Designing a minibinder for the DUF5776 domain-containing protein of Staphylococcus equorum

Target sequence: MTADKAFVTEINLNKIEGYVSHIPKSVEVIKKCKLYETISFNNDPIKTLKPGMTLDIVDLAFTDKLTPRLKTSDGYYLTANEKFVDIIN

Starting binder sequence: DRVTARVRLEVEIIRNRRGRIVSVRVNVTVDIFRGGRVRTLRFSFTVRPRDFTFNRVMARILRRIVRESGIAFPVNENTEAQRQMAQLLQ

A model of the two together, with the target as the first chain:
Amino acid sequence: MTADKAFVTEINLNKIEGYVSHIPKSVEVIKKCKLYETISFNNDPIKTLKPGMTLDIVDLAFTDKLTPRLKTSDGYYLTANEKFVDIIN
Amino acid sequence: DRVTARVRLEVEIIRNRRGRIVSVRVNVTVDIFRGGRVRTLRFSFTVRPRDFTFNRVMARILRRIVRESGIAFPVNENTEAQRQMAQLLQ
Repeated sequence: MTADKAFVTEINLNKIEGYVSHIPKSVEVIKKCKLYETISFNNDPIKTLKPGMTLDIVDLAFTDKLTPRLKTSDGYYLTANEKFVDIIN
Repeated sequence: DRVTARVRLEVEIIRNRRGRIVSVRVNVTVDIFRGGRVRTLRFSFTVRPRDFTFNRVMARILRRIVRESGIAFPVNENTEAQRQMAQLLQ
């Protein structure tokens, strides 16, 4: 096997407002949204989340479109958009 | 404080003896700037050629940055970087 170094690039990142920016321990739903089995939200939602519900979070990951998503302790995904969730630590 | 980061990618194309690309090694250096301080992360990973796209590589890097630094840096798609990465695969 051979290995050739072929590509070097630099990408500058800025923190973008409007999304949860770290892995919280839990979130409170503040606006109706949905819970999904997949990070891409490409299947029917498992359930509707109502304001006031809380969810334990274990991960923050990114879709193939680079959208951040929160992963619950049960292994499900919801929006990381701060219009829909508030961080509880 | 304003928090920014700079991601530097160095890529290695790994071929078998028949010249077919079997994997791509991505070597990553991330400089995180916060309040005049710099924290540097270094790591690498390997992907199959079909997974060597800007979005998939960056999603993996951004997740690692969150796990290592606690900071999520959403990033826009980058058509030029995607074009250059695709050219490396022929």

Every structure and outcome here comes from computed predictions of the interface, not from measurement.

1. The binder's Asn55 hydrogen-bonds to the backbone of target Asp64, Ala72 lies against target Ser21 and Leu60, and Gln84 meets target Phe7. What is p.Asn55Arg + p.Ala72Leu + p.Gln84Phe predicted to do to binding? Diminish it sharply. The candidate has no reliably modelled placement on the target, so contacts cannot show which mutation is responsible.

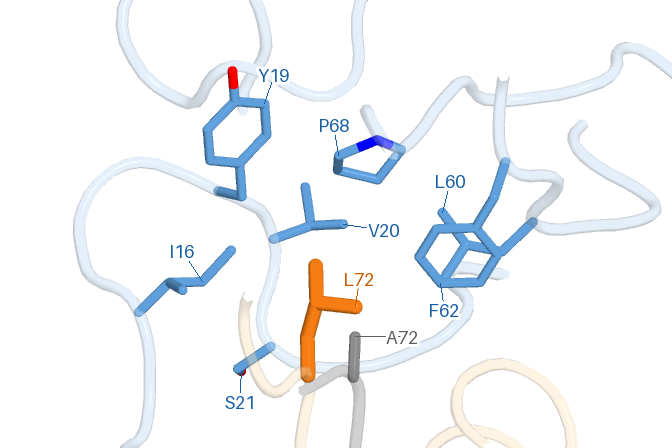
The site of p.Ala72Leu with target Ser21, Leu60 and Phe62; close-ups show the old side chain in gray, the new in orange and target residues in blue. These views use one predicted model apiece and draw its polar contacts as dashes; the text follows the consensus of the predictions, so the two can differ.

2. On the binder's first strand, Thr4 grazes target Leu13 and Asn14, while Asn55, in the first helix, sits against target Asp64 and Leu66. Is predicted binding stronger or weaker with p.Thr4Ser + p.Asn55Arg? Much weaker, again with no dependable model of the complex. Suspicion falls on the recurring arginine, which may be too long to replace asparagine's close backbone hydrogen bond.

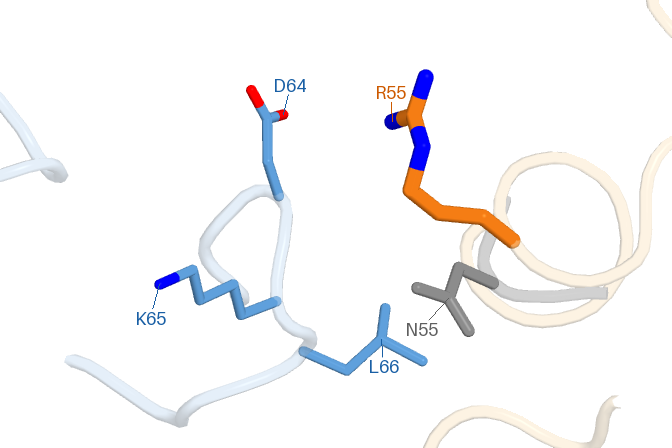
The site of p.Asn55Arg with target Asp64, Lys65 and Leu66.

3. Binder Met58 rests against target Ile11 and Leu66, a helical turn from Asn55 and its bond to target Asp64. Does predicted binding drop with p.Asn55Pro + p.Met58His? Yes, steeply, and the binder's position is uncertain. Proline has no side-chain hydrogen-bond donor, and histidine brings polarity to a greasy patch; either could hurt.

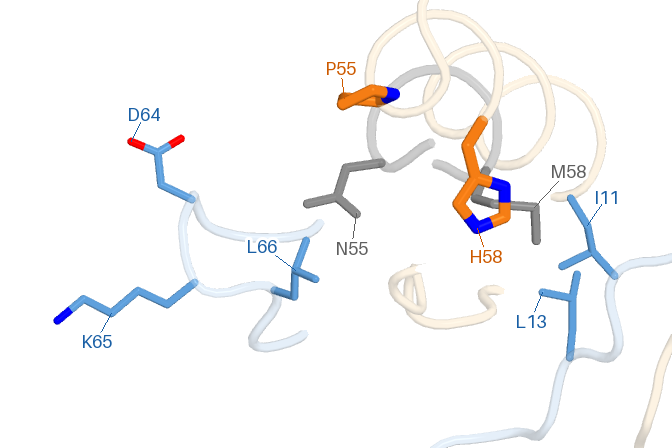
The sites of p.Asn55Pro and p.Met58His with target Ile11, Leu13, Asp64 and Leu66.

4. Binder loop residues Arg2 and Ile71 brush target Asn14 and Ser21, respectively, and helical Ala59 touches target Phe62. Is p.Arg2Lys + p.Ala59Val + p.Ile71Thr predicted to be a stronger binder, a weaker one or unchanged? A stronger binder. Lys2 has no lasting contact, Val59 only skims target Phe62, Thr63 and Leu66, and Thr71 still brushes target Ser21. These contacts do not explain the gain. All three mutations enter the baseline, the design that subsequent candidates build on and are compared with.

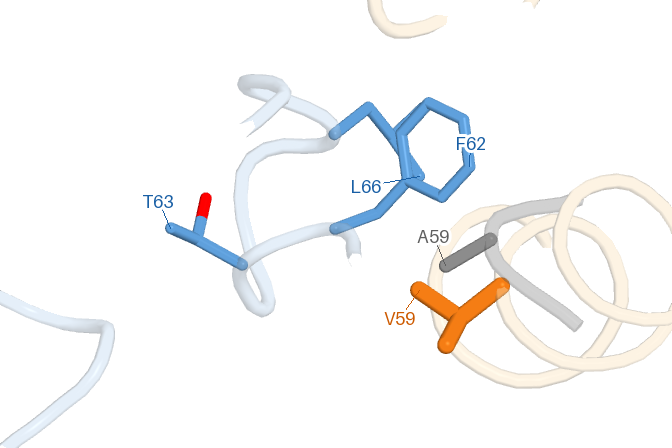
The site of p.Ala59Val with target Phe62, Thr63 and Leu66.

5. The binder's Leu9 pairs backbones with target Thr9, Ala72 does so with target Ser21, and Phe73 covers target Leu13, Asn14 and Lys15. How is p.Leu9Met + p.Ala72Tyr + p.Phe73Met likely to affect binding? It likely diminishes it. Met73 keeps the same partners and Tyr72 reaches target Phe62 and Pro68, but Met9 switches to target Val8 and binder Val11 loses target Phe7. Disturbed strand pairing may outweigh the added contacts.

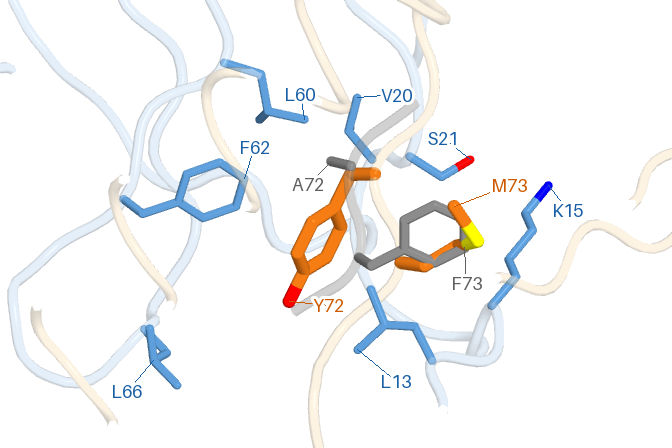
The sites of p.Ala72Tyr and p.Phe73Met with target Leu13, Lys15, Ser21, Leu60 and Phe62.

6. Along the binder's first helix, Asn55 bonds to the backbone of target Asp64, and Val66 nestles against target Ile23 and Phe62. Which word fits the predicted binding of p.Asn55Arg + p.Val66Gln, stronger or weaker? Weaker, by a wide margin, with no trustworthy arrangement of the two chains. Glutamine seems ill suited to those nonpolar neighbours, but the accompanying Arg55 obscures its effect.

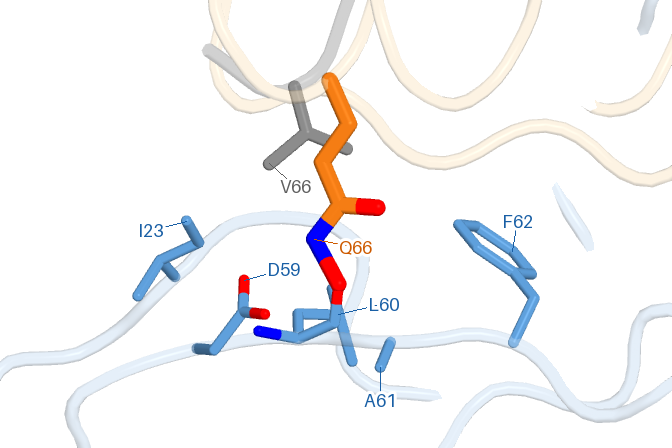
The site of p.Val66Gln with target Ile23, Leu60 and Phe62.

7. Binder Leu9 meets target Thr9 through both backbone and side chain, and binder Leu62 leans on target Phe62. Does p.Leu9Lys + p.Leu62Ile lower predicted binding? Yes, greatly. Lys9 keeps the backbone bond and trades nonpolar contact for another hydrogen bond to target Thr9, while Ile62 still touches target Phe62. Partly burying a charge may be costly, as may putting a beta-branched residue in the helix.

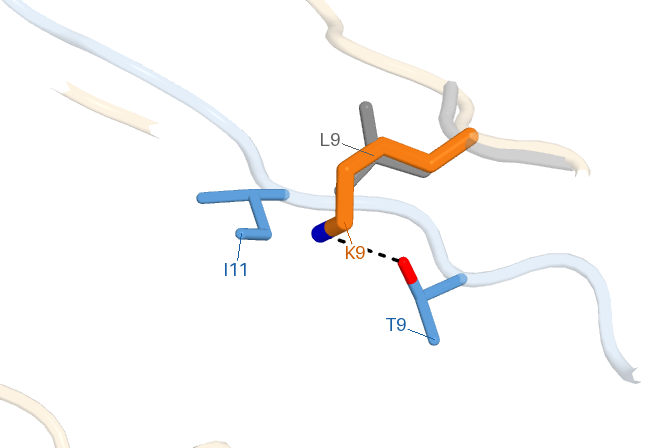
The site of p.Leu9Lys with target Thr9 and Ile11.

8. The binder's Arg63 forms a salt bridge with target Asp59, and Ala72 adjoins target Ser21 and Leu60. Where do the predictions sort p.Arg63Lys + p.Ala72Gln: stronger, weaker or no change? Weaker. Gln72 adds a hydrogen bond to the backbone of target Val20, but Lys63 loses the salt bridge. Arginine's longer reach may matter here, or glutamine may be too large for position 72.

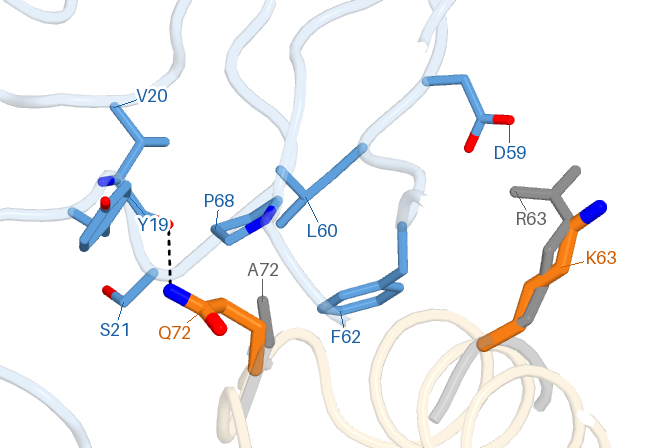
The sites of p.Arg63Lys and p.Ala72Gln with target Val20, Ser21, Asp59, Leu60 and Phe62.

9. Binder Leu9 lies against target Thr9, and Ala72, in a loop, against target Ser21 and Leu60. What should p.Leu9Ile + p.Ala72Leu do to predicted binding? Reduce it. Ile9 keeps its contacts and Leu72 gains target Phe62 and Pro68, but binder Val66 loses target Phe62. A larger residue at 72 may compete with the helix for that surface, though the mutation at 9 could also contribute.

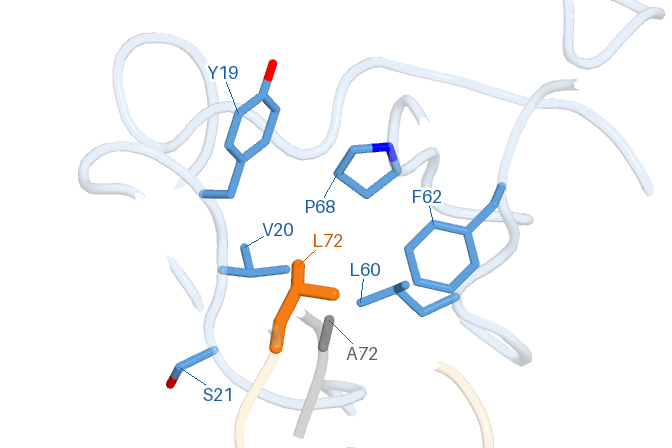
The site of p.Ala72Leu with target Ser21, Leu60, Phe62 and Pro68.

10. The binder's Thr4 is in faint contact with target Leu13 and Asn14, Asn55 bonds to target Asp64, and Ala72 pairs with target Ser21. Is p.Thr4Phe + p.Asn55Arg + p.Ala72Leu expected to bind more strongly or more weakly? Far more weakly. As with every candidate carrying Arg55, no convincing complex emerges, so little can be learned about Phe4.

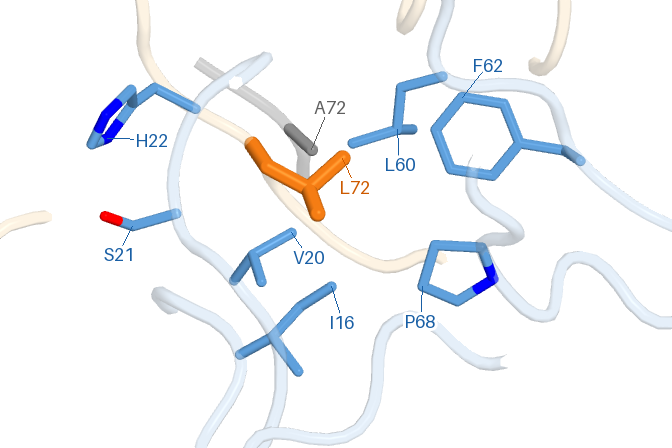
The site of p.Ala72Leu with target Val20, Ser21, His22, Leu60 and Phe62.

11. Binder Ile13 pairs backbones with target Asp4, and Asn55 bonds to the backbone of target Asp64. Does predicted binding fall with p.Ile13Gln + p.Asn55His? Yes, a long way. Gln13 only grazes target Ala3 and Asp4, and His55 touches target Lys65 and Leu66 without the bond to Asp64. Losing a hydrogen bond from both strand and helix plausibly explains the fall.

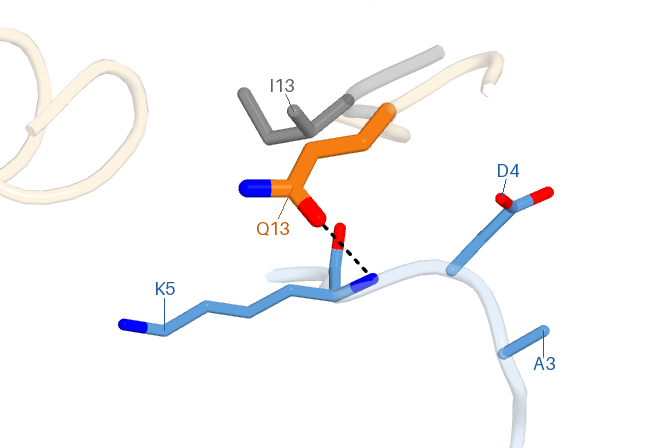
The site of p.Ile13Gln with target Ala3, Asp4 and Lys5.

12. The binder's Ile13 holds target Asp4 through its backbone, while Pro74, in the fourth strand, rests on target Ile16, Tyr19 and Pro68. Which prediction fits p.Ile13Ala + p.Pro74Arg: stronger binder, weaker binder or no change? A much stronger binder. Ala13 keeps its bond, Arg74 gains a backbone hydrogen bond with target Asn14, and binder Val3 pairs with target Lys15, although binder Leu9 leaves target Thr9. Replacing proline frees a backbone NH, which may allow better strand pairing, but neither mutation is tested alone. Both join the baseline.

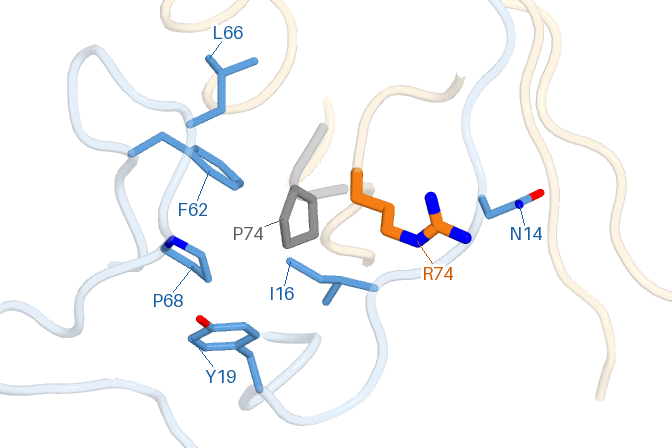
The site of p.Pro74Arg with target Asn14, Ile16, Tyr19 and Pro68.

13. In the first helix, binder Met58 contacts target Ile11 and Leu66, and Val59 skims target Phe62, Thr63, Asp64 and Leu66. What is the likely effect of p.Met58Leu + p.Val59Ala on binding? Likely enhancement. Leu58 keeps both partners, the restored Ala59 settles against target Phe62, and binder Leu9 regains target Thr9. Leucine's lower flexibility and alanine's suitability for helices could each help, so valine may have contributed nothing to candidate 4's gain. The baseline takes both mutations.

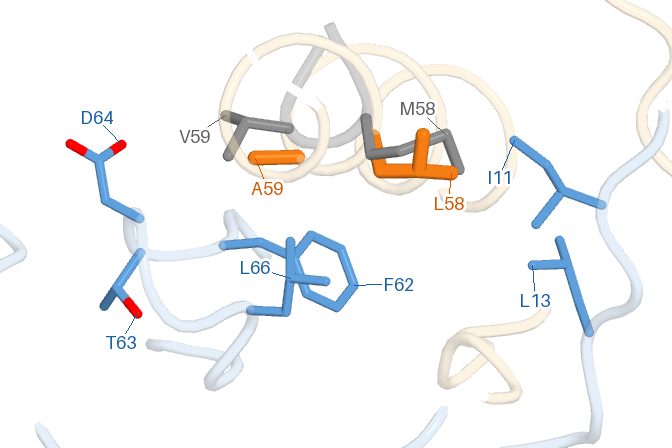
The sites of p.Met58Leu and p.Val59Ala with target Ile11, Phe62 and Leu66.

14. Binder Glu10, on the first strand, touches target Val8, and helical Phe54 touches target Ile11. Is binding predicted to be stronger or weaker with p.Glu10Trp + p.Phe54Tyr? Neither; it is about equal, and the baseline stays. Trp10 still meets target Val8, while Tyr54 has only slight contact with target Ile11. Backbone hydrogen bonds are both gained and lost elsewhere, and the effects may cancel.

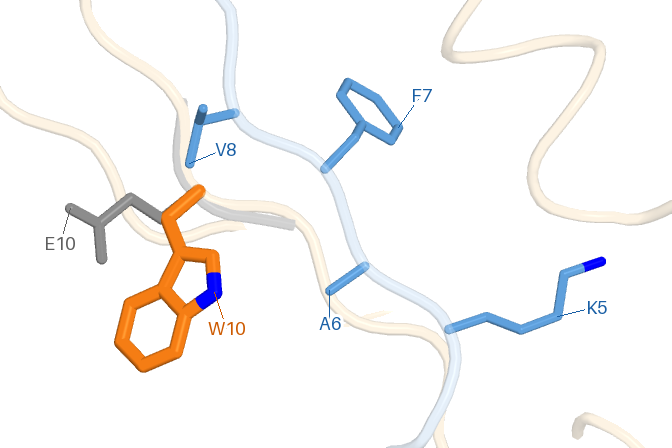
The site of p.Glu10Trp with target Lys5, Ala6, Phe7 and Val8.

15. The binder's Ala5 pairs with and lies against target Leu13, and Ala59 faces target Phe62. Is binding expected to drop with p.Ala5Leu + p.Ala59Arg? Yes, heavily. Leu5 keeps its contacts and Arg59 even forms a salt bridge with target Asp64, but binder Val3 loses target Lys15 and binder Asn55 has less contact with target Asp64. Extra bulk at either position may push neighbouring residues away from the target.

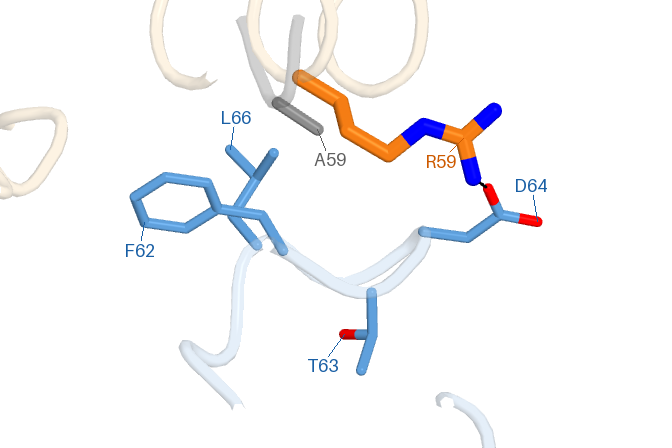
The site of p.Ala59Arg with target Phe62, Thr63, Asp64 and Leu66.

16. Binder Val11 makes backbone bonds with target Ala6 and Phe7, Glu12 brushes target Asp4, Lys5 and Ala6, and loop residue Phe52 touches target Phe7. Do the predictions class p.Val11Ile + p.Glu12Pro + p.Phe52Tyr as stronger, weaker or unchanged? Much weaker. Pro12 contacts target Ala6, but Ile11 loses its bond to that residue and Tyr52 keeps no consistent hold on the target. Proline may distort the pairing strand, though the three effects cannot be separated.

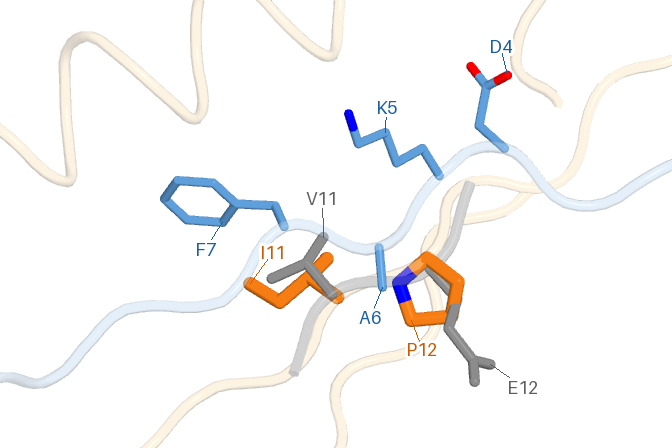
The sites of p.Val11Ile and p.Glu12Pro with target Asp4, Lys5, Ala6 and Phe7.

The best design is candidate 13, predicted to bind far better than the starting binder, with a confidently modelled interface. It carries p.Arg2Lys + p.Ile13Ala + p.Met58Leu + p.Ile71Thr + p.Pro74Arg.

Final binder sequence: DKVTARVRLEVEAIRNRRGRIVSVRVNVTVDIFRGGRVRTLRFSFTVRPRDFTFNRVLARILRRIVRESGTAFRVNENTEAQRQMAQLLQ

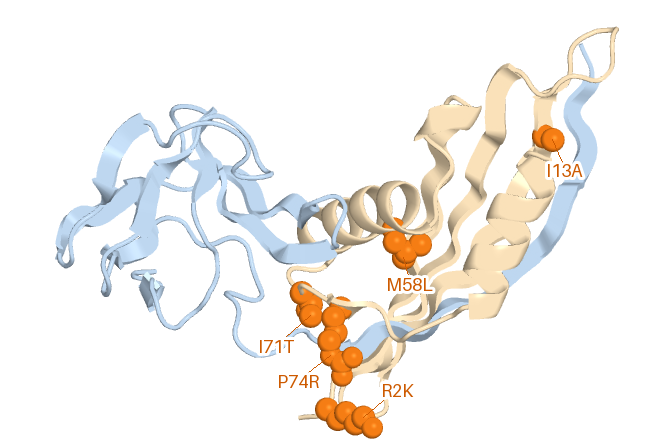
The whole final complex, with the target in pale blue, the binder in pale orange and side chains that differ from the start as orange spheres.

The predictions favor a binder that pairs backbones extensively with this target. The odd-numbered binder positions from 3 to 15 follow the target from Lys15 back to Thr2, while binder positions 72, 74 and 76 bond with target Ser21, Ile16, Asn14 and Asn12. Leucine is preferred at binder position 9, and alanine suffices at 5, 13, 59 and 72.

Nonpolar side chains suit the remaining core: binder Phe54 and Leu58 at target Ile11, Leu62 and Val66 at target Phe62, Phe73 and Val75 at target Leu13, and Phe52, Met85 and Leu88 at target Phe7. On the polar side, the favored design keeps binder Asn55 for the backbone of target Asp64, with arginines at 56, 63 and 67 facing target Asp64 and Asp59.

The predictions argue against replacing binder Asn55, enlarging Ala72, putting proline in the pairing strands, or placing polar side chains at 9, 58 or 66. Because mutations always come in groups, these remain inferences about individual positions.